The target is a chalcone isomerase domain-containing protein from Vibrio.

Target sequence: MLTCGISYISMLKAAVPVELVASRWHDWPIVGQATLSWILFDIYTAQLRTPTGQYQESQDISPHPMALEITYLRAISRQELIEATQNQWRKLGIASTISQAGLANLQQIFPNILSGDRLVYVSDGKDGEFFFYRQQEDERSIGKISDEAFNDAFLSIWLSPQTEYLMLRNQLIGVNRQ

Starting minibinder: MDELVKEYLRLRKELEDLAFTVDFLNPPDEEERNTPEYKEFRKKADELMEKMKEVAEKYKKENQ

Folding the sequences together gives this model.
Amino acid sequence: MLTCGISYISMLKAAVPVELVASRWHDWPIVGQATLSWILFDIYTAQLRTPTGQYQESQDISPHPMALEITYLRAISRQELIEATQNQWRKLGIASTISQAGLANLQQIFPNILSGDRLVYVSDGKDGEFFFYRQQEDERSIGKISDEAFNDAFLSIWLSPQTEYLMLRNQLIGVNRQ
Amino acid sequence: MDELVKEYLRLRKELEDLAFTVDFLNPPDEEERNTPEYKEFRKKADELMEKMKEVAEKYKKENQ
């Protein structure tokens, strides 16, 4: 049975100017936050924001807009980021054609990371944009993605129920939030 | 600087250098954990962490 899921609220949002409803990811409530550690060393903190402050679990990894902010706590080379992404996608079973195209995009987008840098992926649920902050410097847009398969594959690294990062995922999506 | 603190920091640096020789952004799965390469890595990391624990306990004992 098709869920008759267009609520009156959803229709009202469609009538409101997009800029007024979701113009700035910075103003979106925080859903959750987590730290990735390796051995004794913290690697990065991650923070998820959505327009409502909630992540709606569904078969769709990105059922609504969201922003994933990574704040790095150590230097990481671009090559290390690319290789990690390739391995993460392989473990998630992402189709090789999607992975190859995605890695080619990321090779044009990913910077070398210094401690204190931030990388933010902002998704409208289908398409996305990467923003980069070198430490205390101003925001730079470093790449746009008009590819829903990439959007889903990239966010799946943290948000897929099959992720190797289940504890990180649960903290990011607010499962035990009080 | 206390000699135990210096030893702890030296061991921590050695552990850091070891820890970042592998893919630290992608946790190993079961197959990867069973490779000889990962087992040797883990053995060395565990030995360093045990030495660090011993130094920390000695420091704690001497400062009570």
């Amino acid at each position: 049975m098709l869920t008759c899921g267009i609520s009156y609220i959803s229709m009202l949002k469609a009538a409101v100017p997009v800029e007024l409803v979701a113009s700035r990811w910075h103003d979106w409530p925080i859903v959750g936050q987590a730290t990735l550690s390796w051995i004794l060393f913290d690697i990065y903190t991650a923070q998820l924001r959505t327009p409502t402050g909630q992540y709606q679990e569904s078969q769709d990894i990105s059922p609504h807009p969201m922003a994933l902010e990574i704040t790095y706590l150590r230097a990481i080379s671009r090559q290390e980021l690319i290789e990690a992404t390739q391995n993460q996608w392989r473990k998630l079973g992402i189709a090789s054609t999607i992975s190859q195209a995605g890695l080619a995009n990321l090779q044009q987008i990913f910077p070398n990371i210094l401690s204190g840098d931030r990388l933010v992926y902002v998704s409208d649920g289908k398409d996305g944009e990467f923003f980069f902050y070198r430490q205390q410097e101003d925001e730079r847009s470093i790449g746009k993605i008009s590819d829903e398969a990439f959007n889903d594959a990239f966010l799946s690294i943290w948000l897929s129920p099959q992720t190797e990062y289940l504890m990180l995922r649960n903290q990011l999506i607010g499962v035990n939030r009080q | 600087m206390d000699e135990l603190v210096k030893e702890y920091l030296r061991l921590r640096k050695e552990l850091e250098d070891l820890a970042f020789t592998v893919d630290f952004l992608n946790p190993p799965d079961e197959e990867e954990r069973n490779t000889p390469e990962y087992k040797e890595f883990r053995k060395k990391a565990d030995e360093l962490m045990e030495k660090m624990k011993e130094v920390a306990e000695k420091y704690k004992k001497e400062n009570q």

All structures and outcomes here are computed, with each verdict resting on a predicted interface's score rather than an experiment.

## Round 1

F20D+F24L+R42W+M49L is predicted to be strongly deleterious and yields no reliable pose. In the parent, binder F20 lies against target F41, I43 and R74, and F24 against target W38, I43, I76 and E80. Removing both rings and adding a charge probably undermines this largely hydrophobic packing.

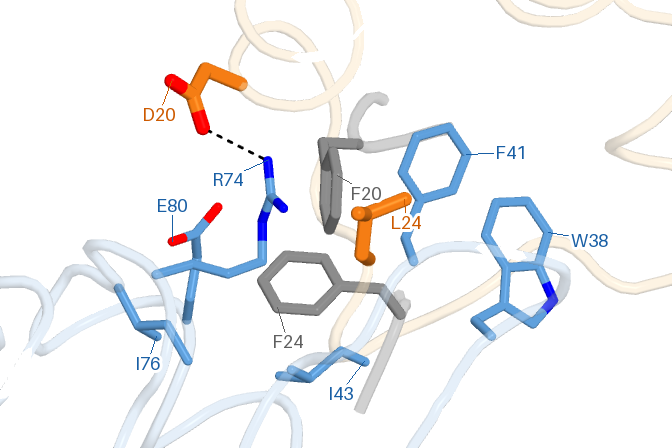
F24L and F20D (old side chains gray, new orange) beside target W38, F41, I43 and R74 (blue). The close-ups each come from a single predicted structure, whose polar contacts are dashed; the text follows the consensus of the predictions, so the two can differ.

## Round 2

F24V+L25I+P27K+P28E is far inferior by the score, so the starting design remains the parent. Its loop makes backbone hydrogen bonds from L25 to target Q88 and Y165, and from P27 to target K91. The variant cannot be placed confidently, perhaps because losing two prolines loosens that loop.

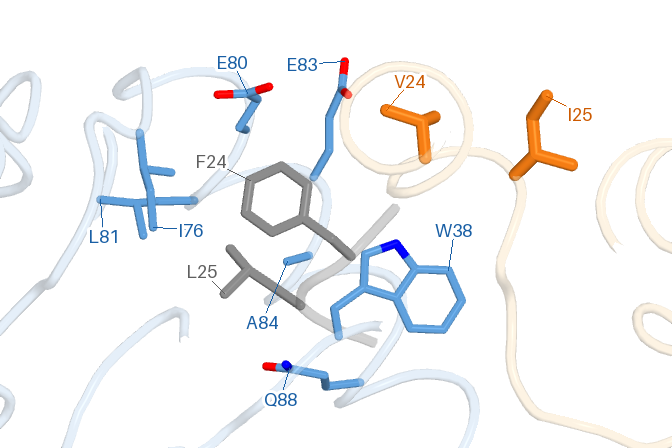
L25I and F24V overlaid on the parent's pose, near target W38, I76 and A84.

## Round 3

F24Y+R33K+R42F+D46N is expected to enhance affinity and becomes the parent. Binder Y24 keeps the phenylalanine's contacts and adds a hydrogen bond to target E80. Binder R42 only grazes target I39, whereas F42 rests against target W38. Positions 33 and 46 make no lasting contact. Either aromatic mutation could explain the gain, but neither is tested alone.

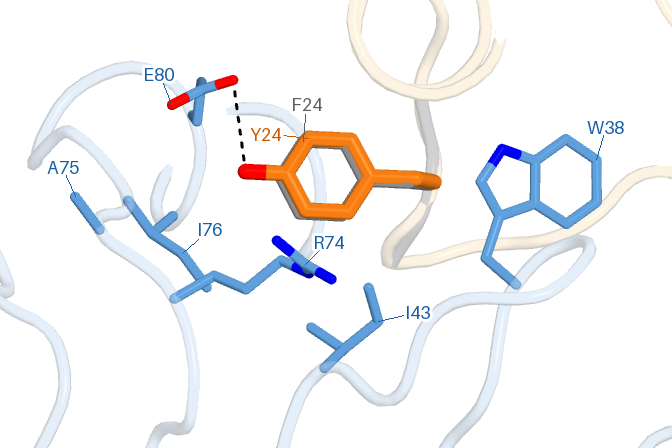
F24Y with target W38, I43, I76 and E80.

## Round 4

L15E+E16M+A19G+L25I is expected to reduce affinity sharply, and its pose is uncertain. Binder L15 sits against target I39, L40 and F41, a nonpolar patch that probably suits glutamate poorly. Methionine also cannot keep E16's salt bridge to target R74, and glycine may weaken the first helix.

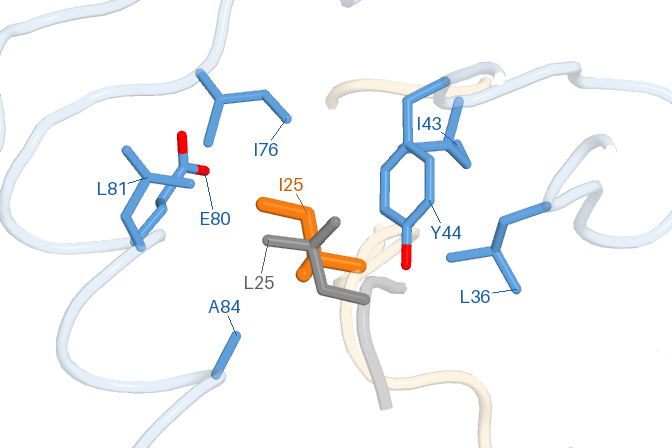
L25I among target Y44, I76, L81 and A84.

## Round 5

F20Y+Y24R+D29N+E32M is far inferior to the parent by the score, with no dependable pose. D29N removes a like charge near target E164, but any relief may be outweighed by losing binder Y24's ring against target W38 and I43, and binder E32's salt bridge to target K91.

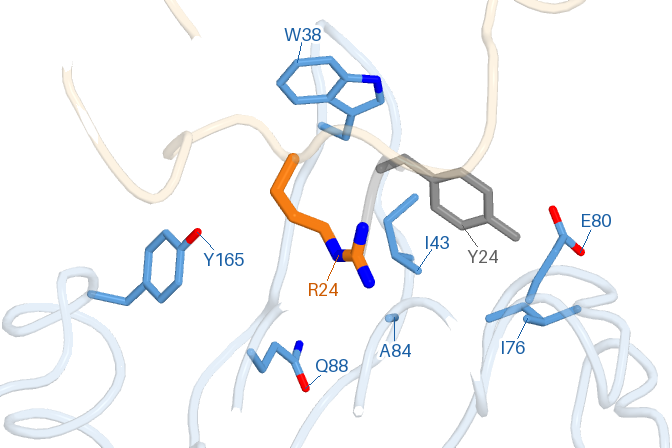
Y24R superimposed on the parent's pose, near target W38, I43 and E80.

## Round 6

A19N+N26L is predicted to be highly deleterious, leaving the binding mode unresolved. Binder A19 nestles against target I39 and F41 while its backbone hydrogen-bonds to target W38, so asparagine may be too large. Leucine also lacks the amide of N26, a hydrogen-bond partner of target K91 and Y165.

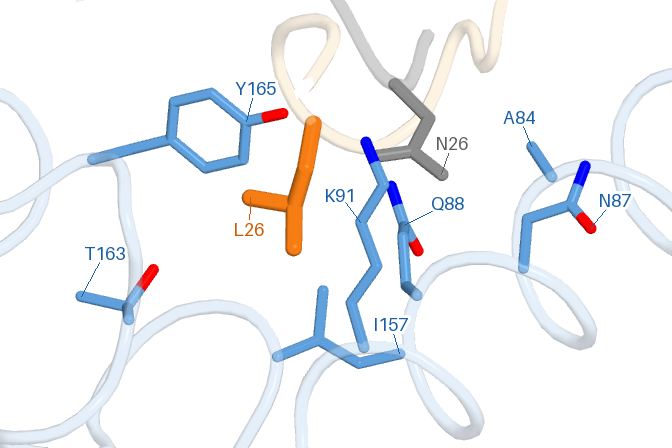
N26L laid onto the parent's pose, beside target Q88, K91 and Y165.

## Round 7

For L15M+V22I+Y24M+D29L, a large reduction in affinity is expected, and no trustworthy pose emerges. In the parent, binder V22 and Y24 both touch target W38, and L15 covers target I39 to F41. Every replacement is hydrophobic, which suggests that shape matters here as well as nonpolar character.

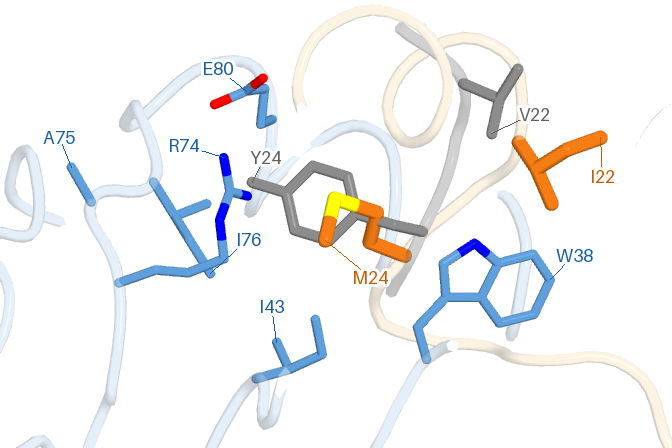
Y24M and V22I near target W38, I43 and I76.

## Round 8

T21S+Y38W is predicted to be strongly beneficial, and both mutations pass into the new parent. Binder Y38 has no persistent target contact, but the larger tryptophan reaches the target's own W38. Position 21 stays off the interface, making this aromatic contact the likelier cause, though it is not isolated.

Elsewhere, binder F42 and M49 gain contact with target I39. Hydrogen bonds from binder D23 to target N87 and from Y24 to target E80 disappear, so neither seems essential.

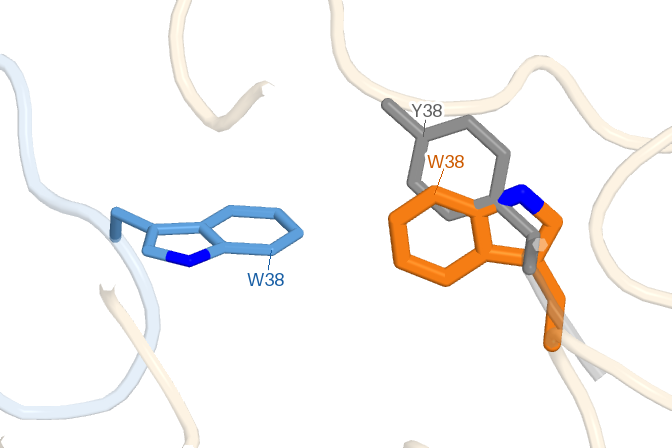
Binder Y38W beside target W38.

## Round 9

R12F+F20L+Y24F+L25I is inferior by the score and is not kept. Binder F24 and I25 touch more target residues than their predecessors, and position 12 still meets target F41. However, L20 loses target F41 and I43, retaining only R74, and the loop's hydrogen bonds to target K91 vanish. These losses plausibly outweigh the added packing.

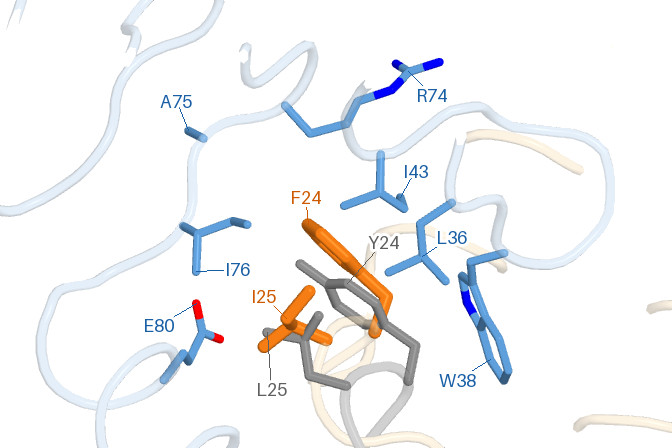
L25I and Y24F with target W38, I43, R74 and I76.

## Round 10

L15R+V22A+D23S+N26G is expected to reduce affinity greatly. Without a credible pose, only the parent's contacts offer clues. Arginine brings charge to the site facing target I39, L40 and F41, alanine offers target W38 less surface, and glycine removes the side chain at a position that hydrogen-bonds to target K91.

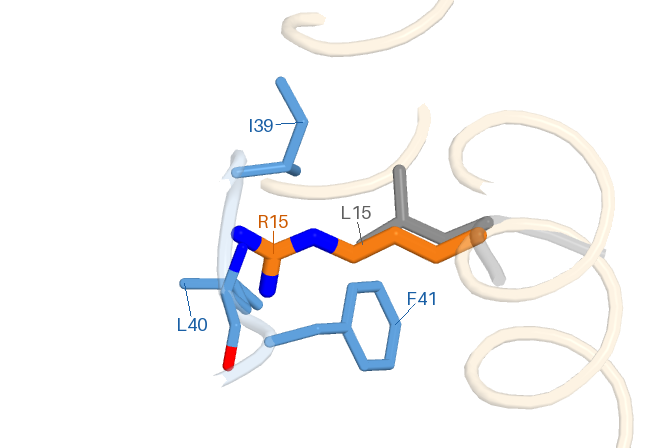
L15R overlaid on the parent's pose, facing target I39, L40 and F41.

## Round 11

By the score, E16M+N26I+P27M+M49Y is far inferior, and its placement is unreliable. The mutations remove the salt bridge to target R74 and replace both loop residues that hydrogen-bond to target K91. Tyrosine may also fit poorly where the binder's flexible M49 meets target I39 and L40.

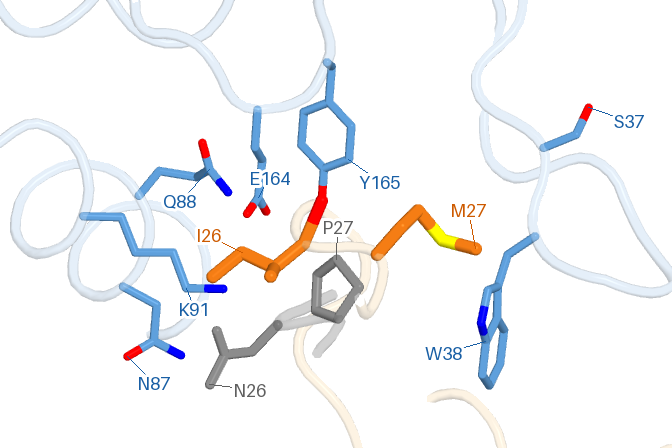
P27M and N26I near target N87, K91 and E164.

## Round 12

L25M+A45Y is predicted to be severely deleterious. Binder M25 keeps target A84 but loses I76. Y45 presses against target I39, which alanine only brushes, while binder L15 loses target I39 and L40, and R12 loses target F41. The bulky tyrosine may displace the first helix, although its effect cannot be separated from L25M's.

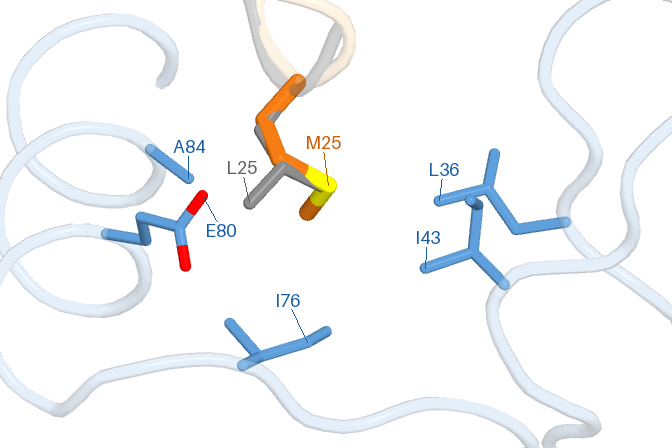
L25M beside target I76, E80 and A84.

## Round 13

L15V+E16Q+Y24D+W38F is expected to reduce affinity. The salt bridge to target R74 moves from binder position 16 to D24. Meanwhile, V15 no longer reaches target I39, and binder F38 only skims target W38. Smaller side chains at these two hydrophobic contacts may account for the decline.

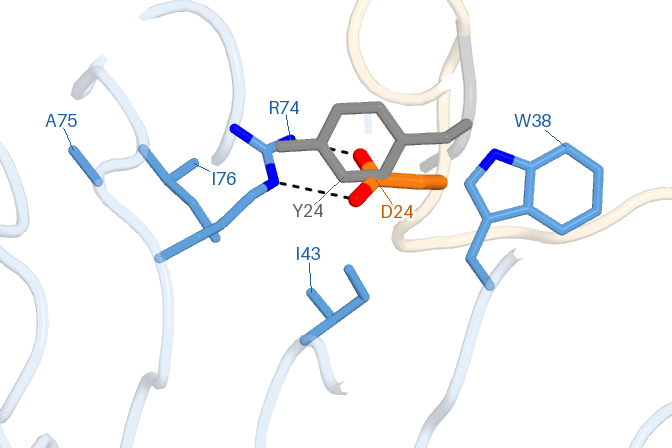
Y24D with target W38, I43 and R74.

## Round 14

L15M+E16D+A19V+L25E is predicted to be very deleterious and gives no convincing pose. Glutamate puts charge where binder L25 meets target I76 and A84, valine may crowd A19's site, and the shorter aspartate may not reach target R74. Any of these could contribute.

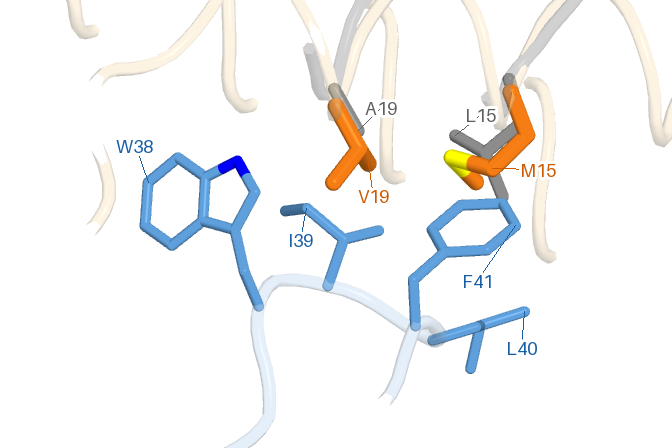
L15M and A19V superimposed on the parent's pose, against target W38, I39, L40 and F41.

## Round 15

R12Q+E16R+Y24P+F41L is far inferior by the score. Binder R16 cannot form the salt bridge with target R74, and binder L41 loses target W38 and scarcely reaches I39. P24 still contacts target W38 and I43, but the hydrogen bonds to target K91 break and binder D23 approaches the like-charged target E80 and E83, suggesting a shifted loop.

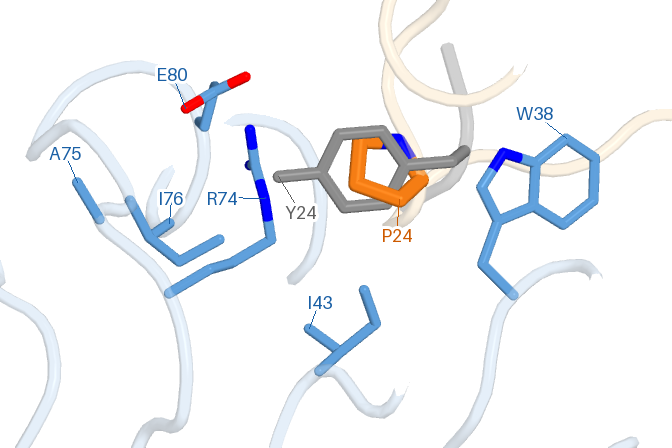
Y24P near target W38, I43, R74 and E80.

## Best design

The best design comes from round 8 and carries T21S+F24Y+R33K+Y38W+R42F+D46N. It is far superior to the start by the score, with a confidently predicted interface.

Final sequence: MDELVKEYLRLRKELEDLAFSVDYLNPPDEEEKNTPEWKEFFKKANELMEKMKEVAEKYKKENQ

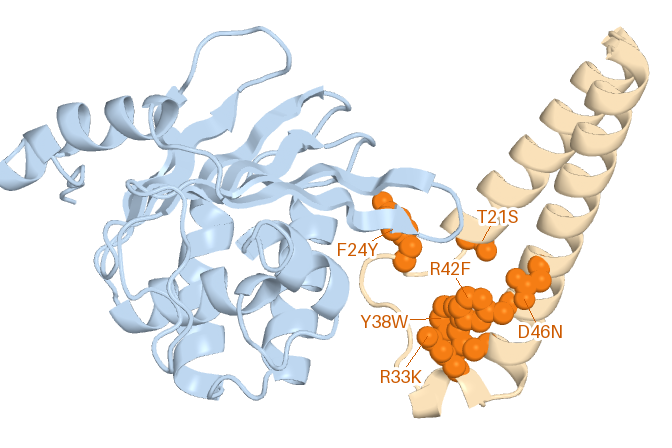
The final complex, with the target pale blue, the binder pale orange and side chains that differ from the start as orange spheres.

## What the predictions favor

The predictions favor hydrophobic coverage of target W38, I39, L40, F41 and I43. Aromatic residues at binder positions 24, 38, 41 and 42 gather around target W38, with tryptophan preferred at 38. Binder L15, a small A19, an aromatic F20 and M49 cover the rest, while L25 meets target I76 and A84.

Around this core, the favored designs keep binder E16 paired with target R74, and N26 and P27 hydrogen-bonded to target K91. Because mutations are always tested in groups, single-position preferences remain inferences. The predictions argue against charge at binder positions 15, 20 and 25, extra bulk at 19 and 45, removing interface rings, and replacing the loop's N26 or prolines.